Side-chain preferences of an antibody Fv modelled against thioredoxin

The target is thioredoxin, with the sequence: MIVELKDDSLQQLISEEKNVVVQFSAGWCGNCRVMKPKFKKLASETENLKFVLVDAEKFPESRKMANVDNLPTFATFKNGELVNQVQTNKFELLKDLVNEVASN

The starting antibody Fv, its heavy and light chains each numbered sequentially, is: VH: EVQLVQSGAEVKKPGESLKISCKGSGYNFNLEHVGWVRQMPGKGLEWMGYIFPDDSATRYSEKFKVQVTISADKSISTAYLQWSSLKASDTAMYYCARLPDYDEDDLESGVWGQGTLVTVSS VL: DIVMTQTPLSLSVTPGQPASISCRSSQSLVRSNGNSSLHWYLQKPGQSPQLLIYEVSNRLSGVPDRFSGSGSGTDFTLKISRVEAEDVGVYYCMQSLKLIETFGQGTKVEIK

Predicted starting complex, target first:
Amino acid sequence: MIVELKDDSLQQLISEEKNVVVQFSAGWCGNCRVMKPKFKKLASETENLKFVLVDAEKFPESRKMANVDNLPTFATFKNGELVNQVQTNKFELLKDLVNEVASN
Amino acid sequence: EVQLVQSGAEVKKPGESLKISCKGSGYNFNLEHVGWVRQMPGKGLEWMGYIFPDDSATRYSEKFKVQVTISADKSISTAYLQWSSLKASDTAMYYCARLPDYDEDDLESGVWGQGTLVTVSS
Amino acid sequence: DIVMTQTPLSLSVTPGQPASISCRSSQSLVRSNGNSSLHWYLQKPGQSPQLLIYEVSNRLSGVPDRFSGSGSGTDFTLKISRVEAEDVGVYYCMQSLKLIETFGQGTKVEIK
């Protein structure tokens, strides 16, 4: 299940879901474009996880939920708390992050 | 095999509308970006913009954002480039393309269409 | 937009001789991991563009080792150690750091 965040409400969304994976992005970001298809592919293949796309420039309060120093940043949340994050353009590292939160 | 096949050459007059197509096959079309590139006669390559068919999200080069419309029909794996009113300066070769991820494991995912020549003349 | 500037715009080369193409960007292409988002494409006569080298120096599978790329930051070079007839075409550098991606003007390589 994948959601594109429409307002600055990531904190509420992660408080309502057991497991959440977030891609923090921006419209100018080349690697964010590369990684979006990979993120959506994992969302279509992974059950019991909420996948969320967040524009880190439009939604500053949502950005603060993780340490977003570079884009894209992927972050996992379990029971409302940040578990892990990675800044990458590599599919394998994204898969590792997703598998970690899914297996807990 | 991964392919992008474009619609045929067009000869148009200024002021006419036009919609050219790019059909993808051999991969999950809806989950990959498709972009359009212009090449004016004797000139270089210019990215015009792209679309992600799954959610229809588009991004345009500032130069082209009021000049053309990029769209897709994901039910038939086809992307489009459209003009509402052609100008003589729109005479060019137009390519659609799927860029590679620049990841060593997926570099062969990149592909270009064969091009569509659009000629706009009085 | 990031402006990409290629020099020269045209090369006429005797077969077997080297060729060198320069590409300069209006801003740094270095990512946080130290790699630069700079790629080289070749458009052979009558064909669509093809990726030749990605991320400065990595040759695509099937690209001969007479092609090499180097550089970082804002200055990049493509070299062909010995030009052959099949190398004829227009070479473009392209940046993918910032959207929309931008090409250089192209360098036409011909055999004299």

All structures and effects on binding described here are computed rather than measured, and are best read as plausible estimates.

The first variant carries two heavy-chain swaps, L to Y at position 31 and F to D at position 52, and is predicted to diminish binding. In the parent, meaning the best design so far, heavy L31 in CDR-H1 grazes target P37, K40 and K41, while heavy F52 in CDR-H2 rests against target K36, P37 and K40. The variant cannot be placed reliably on the target, so its contacts are unknown, and neither swap can be blamed alone.

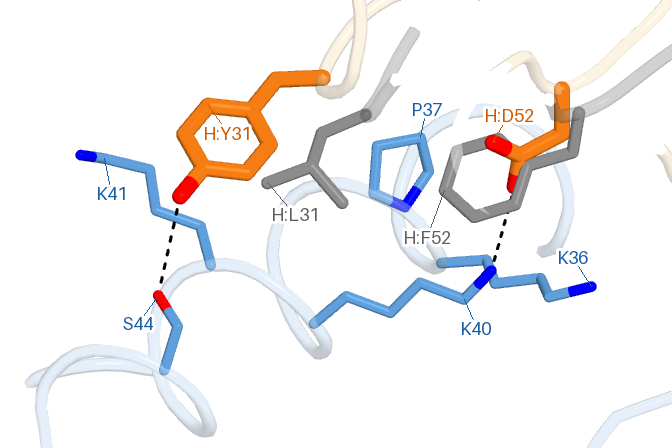
Heavy L to Y at position 31 and F to D at position 52, with old side chains in gray, new ones in orange, and target K36, P37, K40 and K41 in blue. Dashes in these pictures mark polar contacts in a single prediction; the text follows the consensus of the predictions, so the two can differ.

Combining L to Y at heavy position 99 with L to H at light position 97 is predicted to be deleterious. Heavy L99 in CDR-H3 only brushes target R33, and light L97 in CDR-L3 shares a backbone hydrogen bond with target G30. Histidine could in principle keep that bond, but with no dependable model of the new complex, the cause remains open.

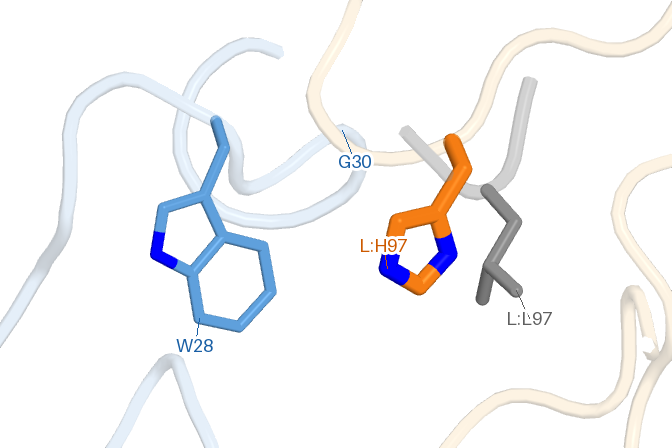
Light L to H at position 97, overlaid on the parent's pose beside target W28 and G30.

Two heavy-chain swaps, D to T at position 54 and D to Q at position 103, are together predicted to diminish binding. Heavy D54 forms a salt bridge with target K40, and heavy D103 lies at the edge of target N89, K90 and F91. Removing negative charge near lysines is a plausible cost, although the variant's placement is uncertain.

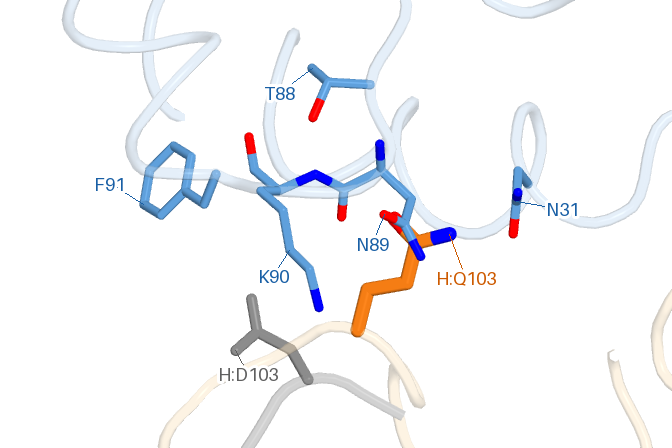
Heavy D to Q at position 103, overlaid on the parent's pose near target N89, K90 and F91.

On its own, F to T at heavy position 52 is predicted to be deleterious. No clear binding arrangement emerges. The short, branched threonine probably cannot cover the surface that phenylalanine finds on target P37 and the hydrocarbon stems of K36 and K40.

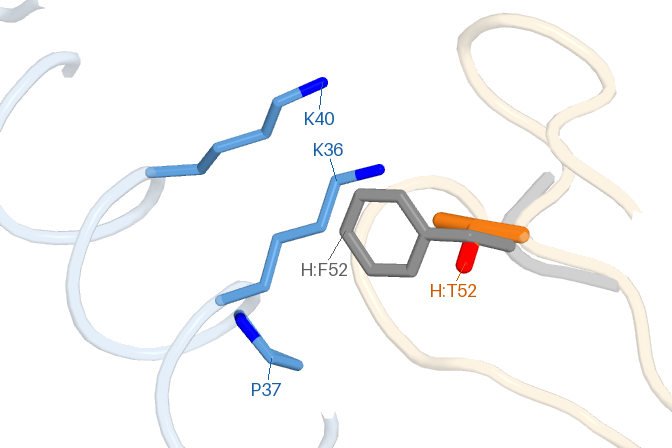
Heavy F to T at position 52, overlaid on the parent's pose with target K36, P37 and K40.

Swapping R to G at heavy position 59 is predicted to diminish binding. This CDR-H2 arginine donates a hydrogen bond to the backbone of target G27. Glycine has no side chain to reach across and may also loosen the binder's own backbone, either of which could explain why the modelled complex becomes unreliable.

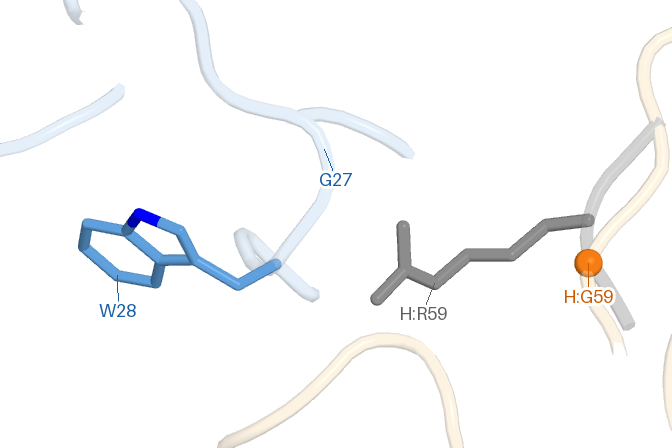
Heavy R to G at position 59, near target G27 and W28.

A variant with H to A at heavy position 33 is predicted to be deleterious. The parent's histidine, in CDR-H1, lies against target R33 and P37. Alanine presumably leaves that space unfilled, though the variant's geometry is too uncertain to show it.

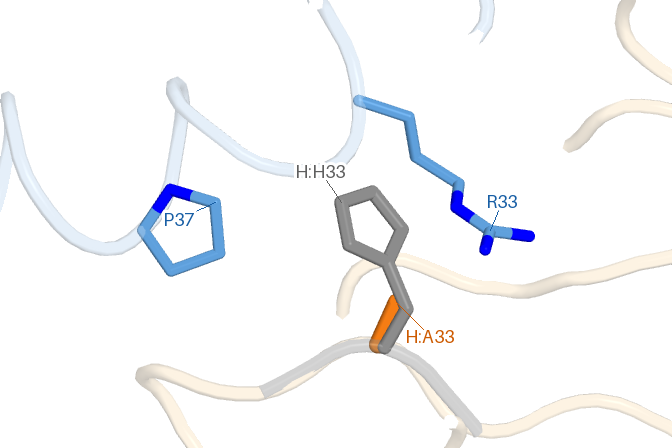
Heavy H to A at position 33, overlaid on the parent's pose with target R33 and P37.

At heavy position 52, F to Q is predicted to diminish binding, so the starting design remains the parent. Glutamine is longer than threonine, yet it too gives no settled fit against target K36, P37 and K40. All the replacements tried here are polar and lack a ring, which suggests that this patch prefers a broad hydrophobic face.

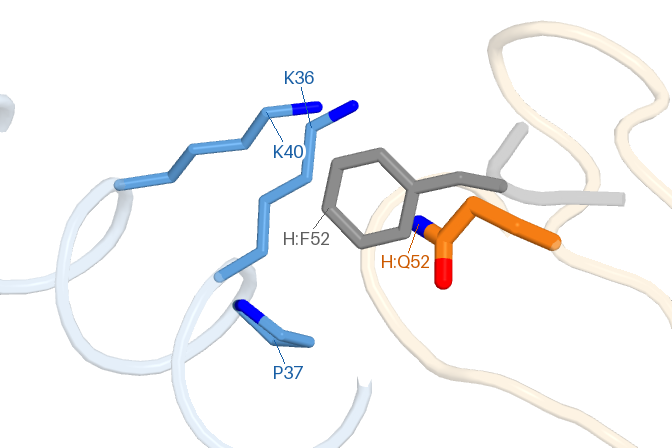
Heavy F to Q at position 52, with target K36, P37 and K40.

Pairing A to D at heavy position 57 with K to V at light position 98 is predicted to boost binding. Where the CDR-H2 alanine scarcely reaches target K36, aspartate forms a salt bridge with it. In CDR-L3, valine keeps only a glancing contact with target W28, against which the lysine lay. The salt bridge is the more obvious explanation, but neither swap is tested alone. Both pass into the new parent.

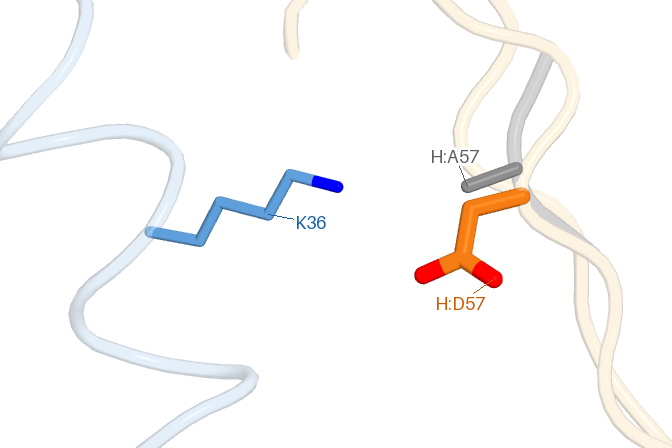
Heavy A to D at position 57, beside target K36.

The swap of H to W at heavy position 33 is predicted to be beneficial. Tryptophan keeps the contacts with target R33 and P37, extends to K36, and hydrogen-bonds to the backbone of R33. Its larger ring system, which carries an NH donor, appears to suit this helical surface well enough to offset lost packing of heavy R59 with target G27 and of heavy D101 with target V34. This variant becomes the parent.

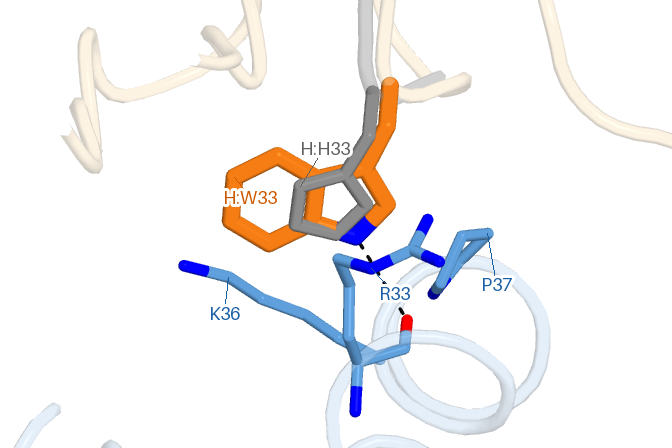
Heavy H to W at position 33, with target R33, K36 and P37.

Changing L to G at light position 99 is predicted to be neutral. The leucine nestles among target W28, C29, G30 and R33 and shares a backbone hydrogen bond with W28, whereas glycine merely skims G30 and R33. Heavy L31 gains contact with target K41, but the contacts do not really explain why so much can be lost at no apparent cost. The parent keeps its leucine.

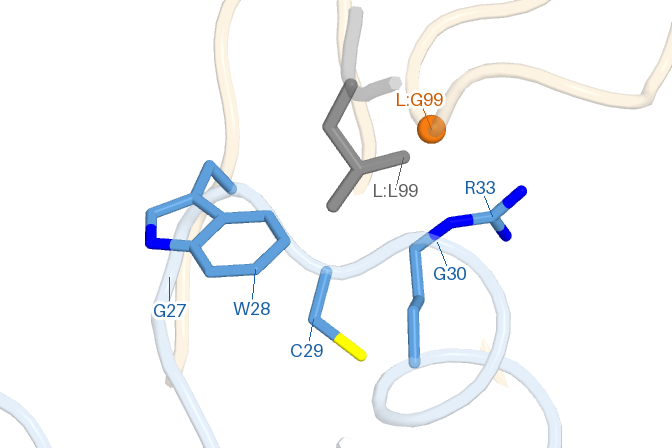
Light L to G at position 99, with target W28, C29, G30 and R33.

In the heavy chain, W to S at position 33 together with F to Q at position 52 is predicted to diminish binding sharply. Both of the parent's rings cover target K36 and P37, and without them the Fv has no trustworthy placement. Smaller polar residues probably cannot replace that shared packing, although the contribution of each swap is unresolved.

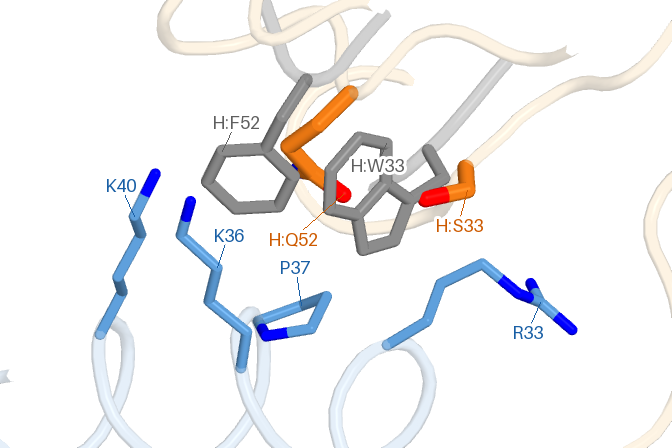
Heavy W to S at position 33 and F to Q at position 52, with target R33, K36, P37 and K40.

A variant joining W to I at heavy position 33 with L to Y at light position 97 is predicted to be strongly deleterious. Isoleucine lacks both the flat face that tryptophan lays on the helix and its donor for the backbone of target R33. The complex is too poorly defined to tell whether the light-chain tyrosine also disturbs the bond to target G30.

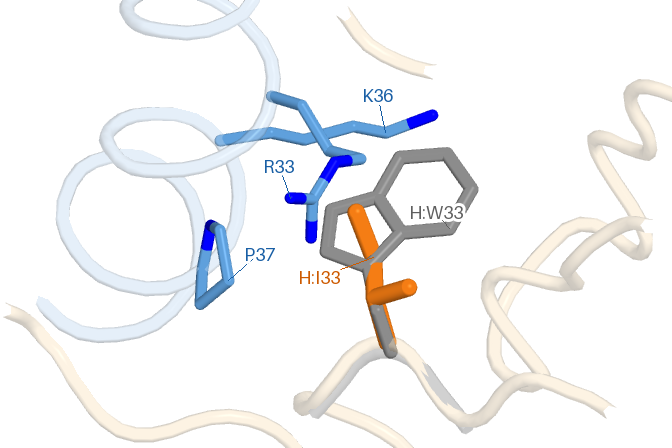
Heavy W to I at position 33, overlaid on the parent's pose with target R33, K36 and P37.

Taken alone, W to M at heavy position 33 is predicted to diminish binding greatly, and the parent retains tryptophan. Methionine is sizeable and hydrophobic, yet yields no credible arrangement on target R33, K36 and P37. Along with the results for alanine, serine and isoleucine, this points to a preference for a flat ring able to donate a hydrogen bond, which histidine offers on a smaller scale.

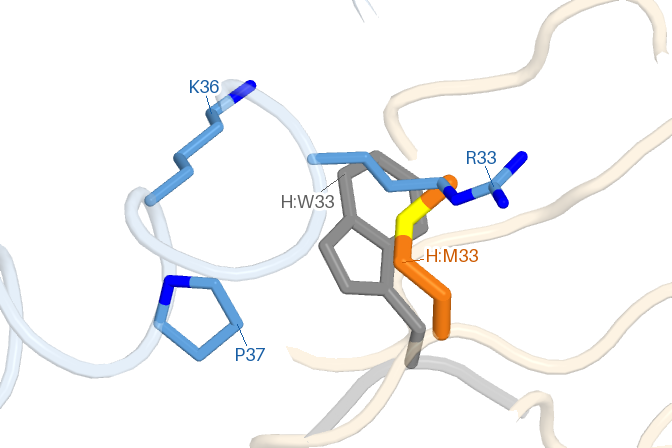
Heavy W to M at position 33, with target R33, K36 and P37.

At light position 31, R to D is predicted to boost binding greatly. The CDR-L1 arginine makes only marginal contact with target N31 and N89, while aspartate hydrogen-bonds to N31. Contacts also shift in CDR-H3: heavy L99, D101 and Y102 gain packing against target R33, K38 and V34 respectively, and heavy D103 gives up its contacts with target N89 and its backbone hydrogen bond to K90. The gain may reflect the new bond, this rearrangement, and a better charge match to a lysine-rich site. The swap is carried forward in a new parent.

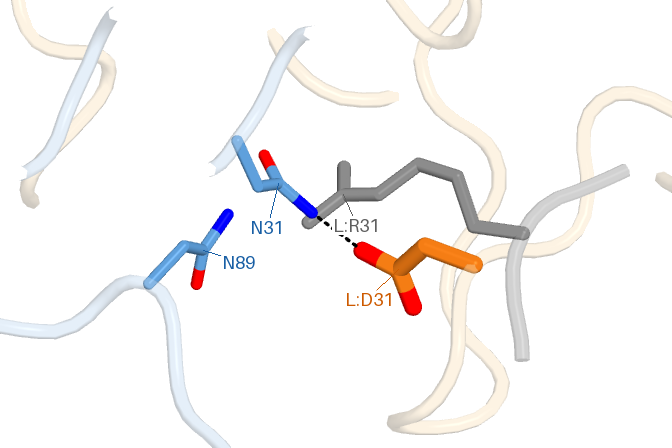
Light R to D at position 31, near target N31 and N89.

Within heavy CDR-H3, D to Y at position 101 plus D to E at position 103 is predicted to be neutral. Tyrosine gives up the salt bridge to target K38 but lies against both K38 and P37. Glutamate preserves the salt bridge from heavy position 103 to target K38 and the hydrogen bond to the F91 backbone, and adds packing with K90 and F91. Extra surface may balance the lost charge pair, and neither swap is kept.

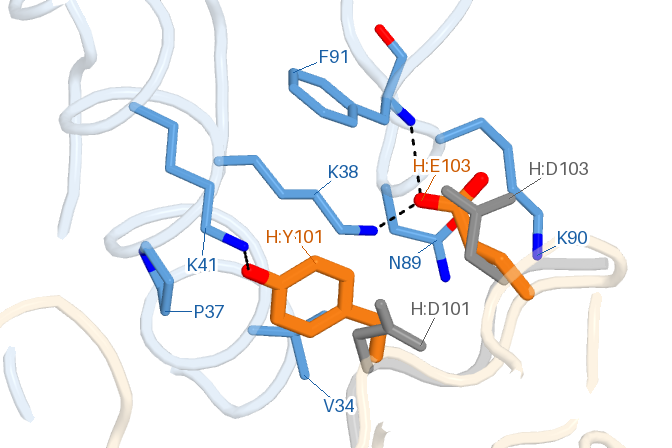
Heavy D to Y at position 101 and D to E at position 103, with target P37, K38, K90 and F91.

Exchanging S to H at light position 32 is predicted to leave binding essentially unchanged. Both residues sit against N70 in a target loop, and the larger ring finds no additional partner, so the parent stands.

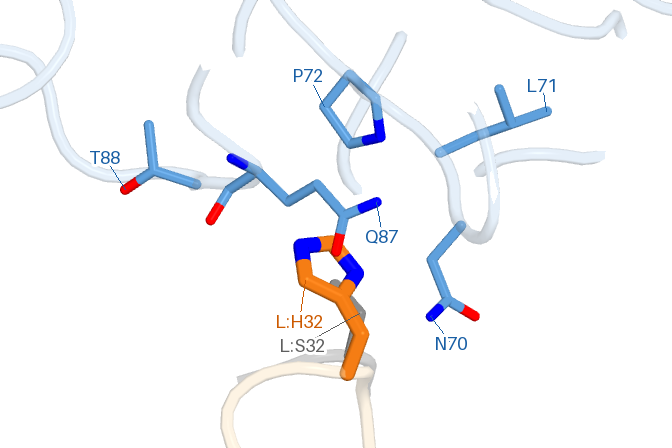
Light S to H at position 32, with target N70, L71, P72, Q87 and T88.

The best design overall carries H to W at heavy position 33, A to D at heavy position 57, R to D at light position 31 and K to V at light position 98. Its interface is modelled with confidence, and it is predicted to bind far better than the starting Fv. Its sequence is: VH: EVQLVQSGAEVKKPGESLKISCKGSGYNFNLEWVGWVRQMPGKGLEWMGYIFPDDSDTRYSEKFKVQVTISADKSISTAYLQWSSLKASDTAMYYCARLPDYDEDDLESGVWGQGTLVTVSS VL: DIVMTQTPLSLSVTPGQPASISCRSSQSLVDSNGNSSLHWYLQKPGQSPQLLIYEVSNRLSGVPDRFSGSGSGTDFTLKISRVEAEDVGVYYCMQSLVLIETFGQGTKVEIK

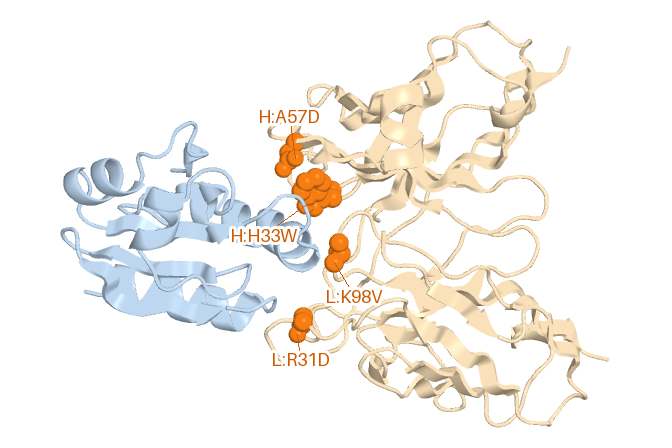
The final complex, with thioredoxin in pale blue, the Fv in pale orange, and side chains that differ from the start as orange spheres.

Against thioredoxin, the predictions favor aromatic packing surrounded by acidic residues. Tryptophan at heavy position 33 and phenylalanine at heavy position 52 cover the target helix from R33 to K40. Around them, heavy D54, D55 and D57 pair with target K36 or K40, heavy D101 and D103 with target K38, and light E101 with target R33, though these salt bridges are not tested singly. Light position 31 does much better with aspartate than arginine, but positive charge has its place, since heavy R59, which reaches the target backbone, is preferred to glycine. Light positions 32 and 99 tolerate the swaps tried, as do heavy positions 101 and 103 when changed together to tyrosine and glutamate. The predictions chiefly argue against a polar side chain at heavy position 52 and a non-aromatic one, even if hydrophobic, at heavy position 33.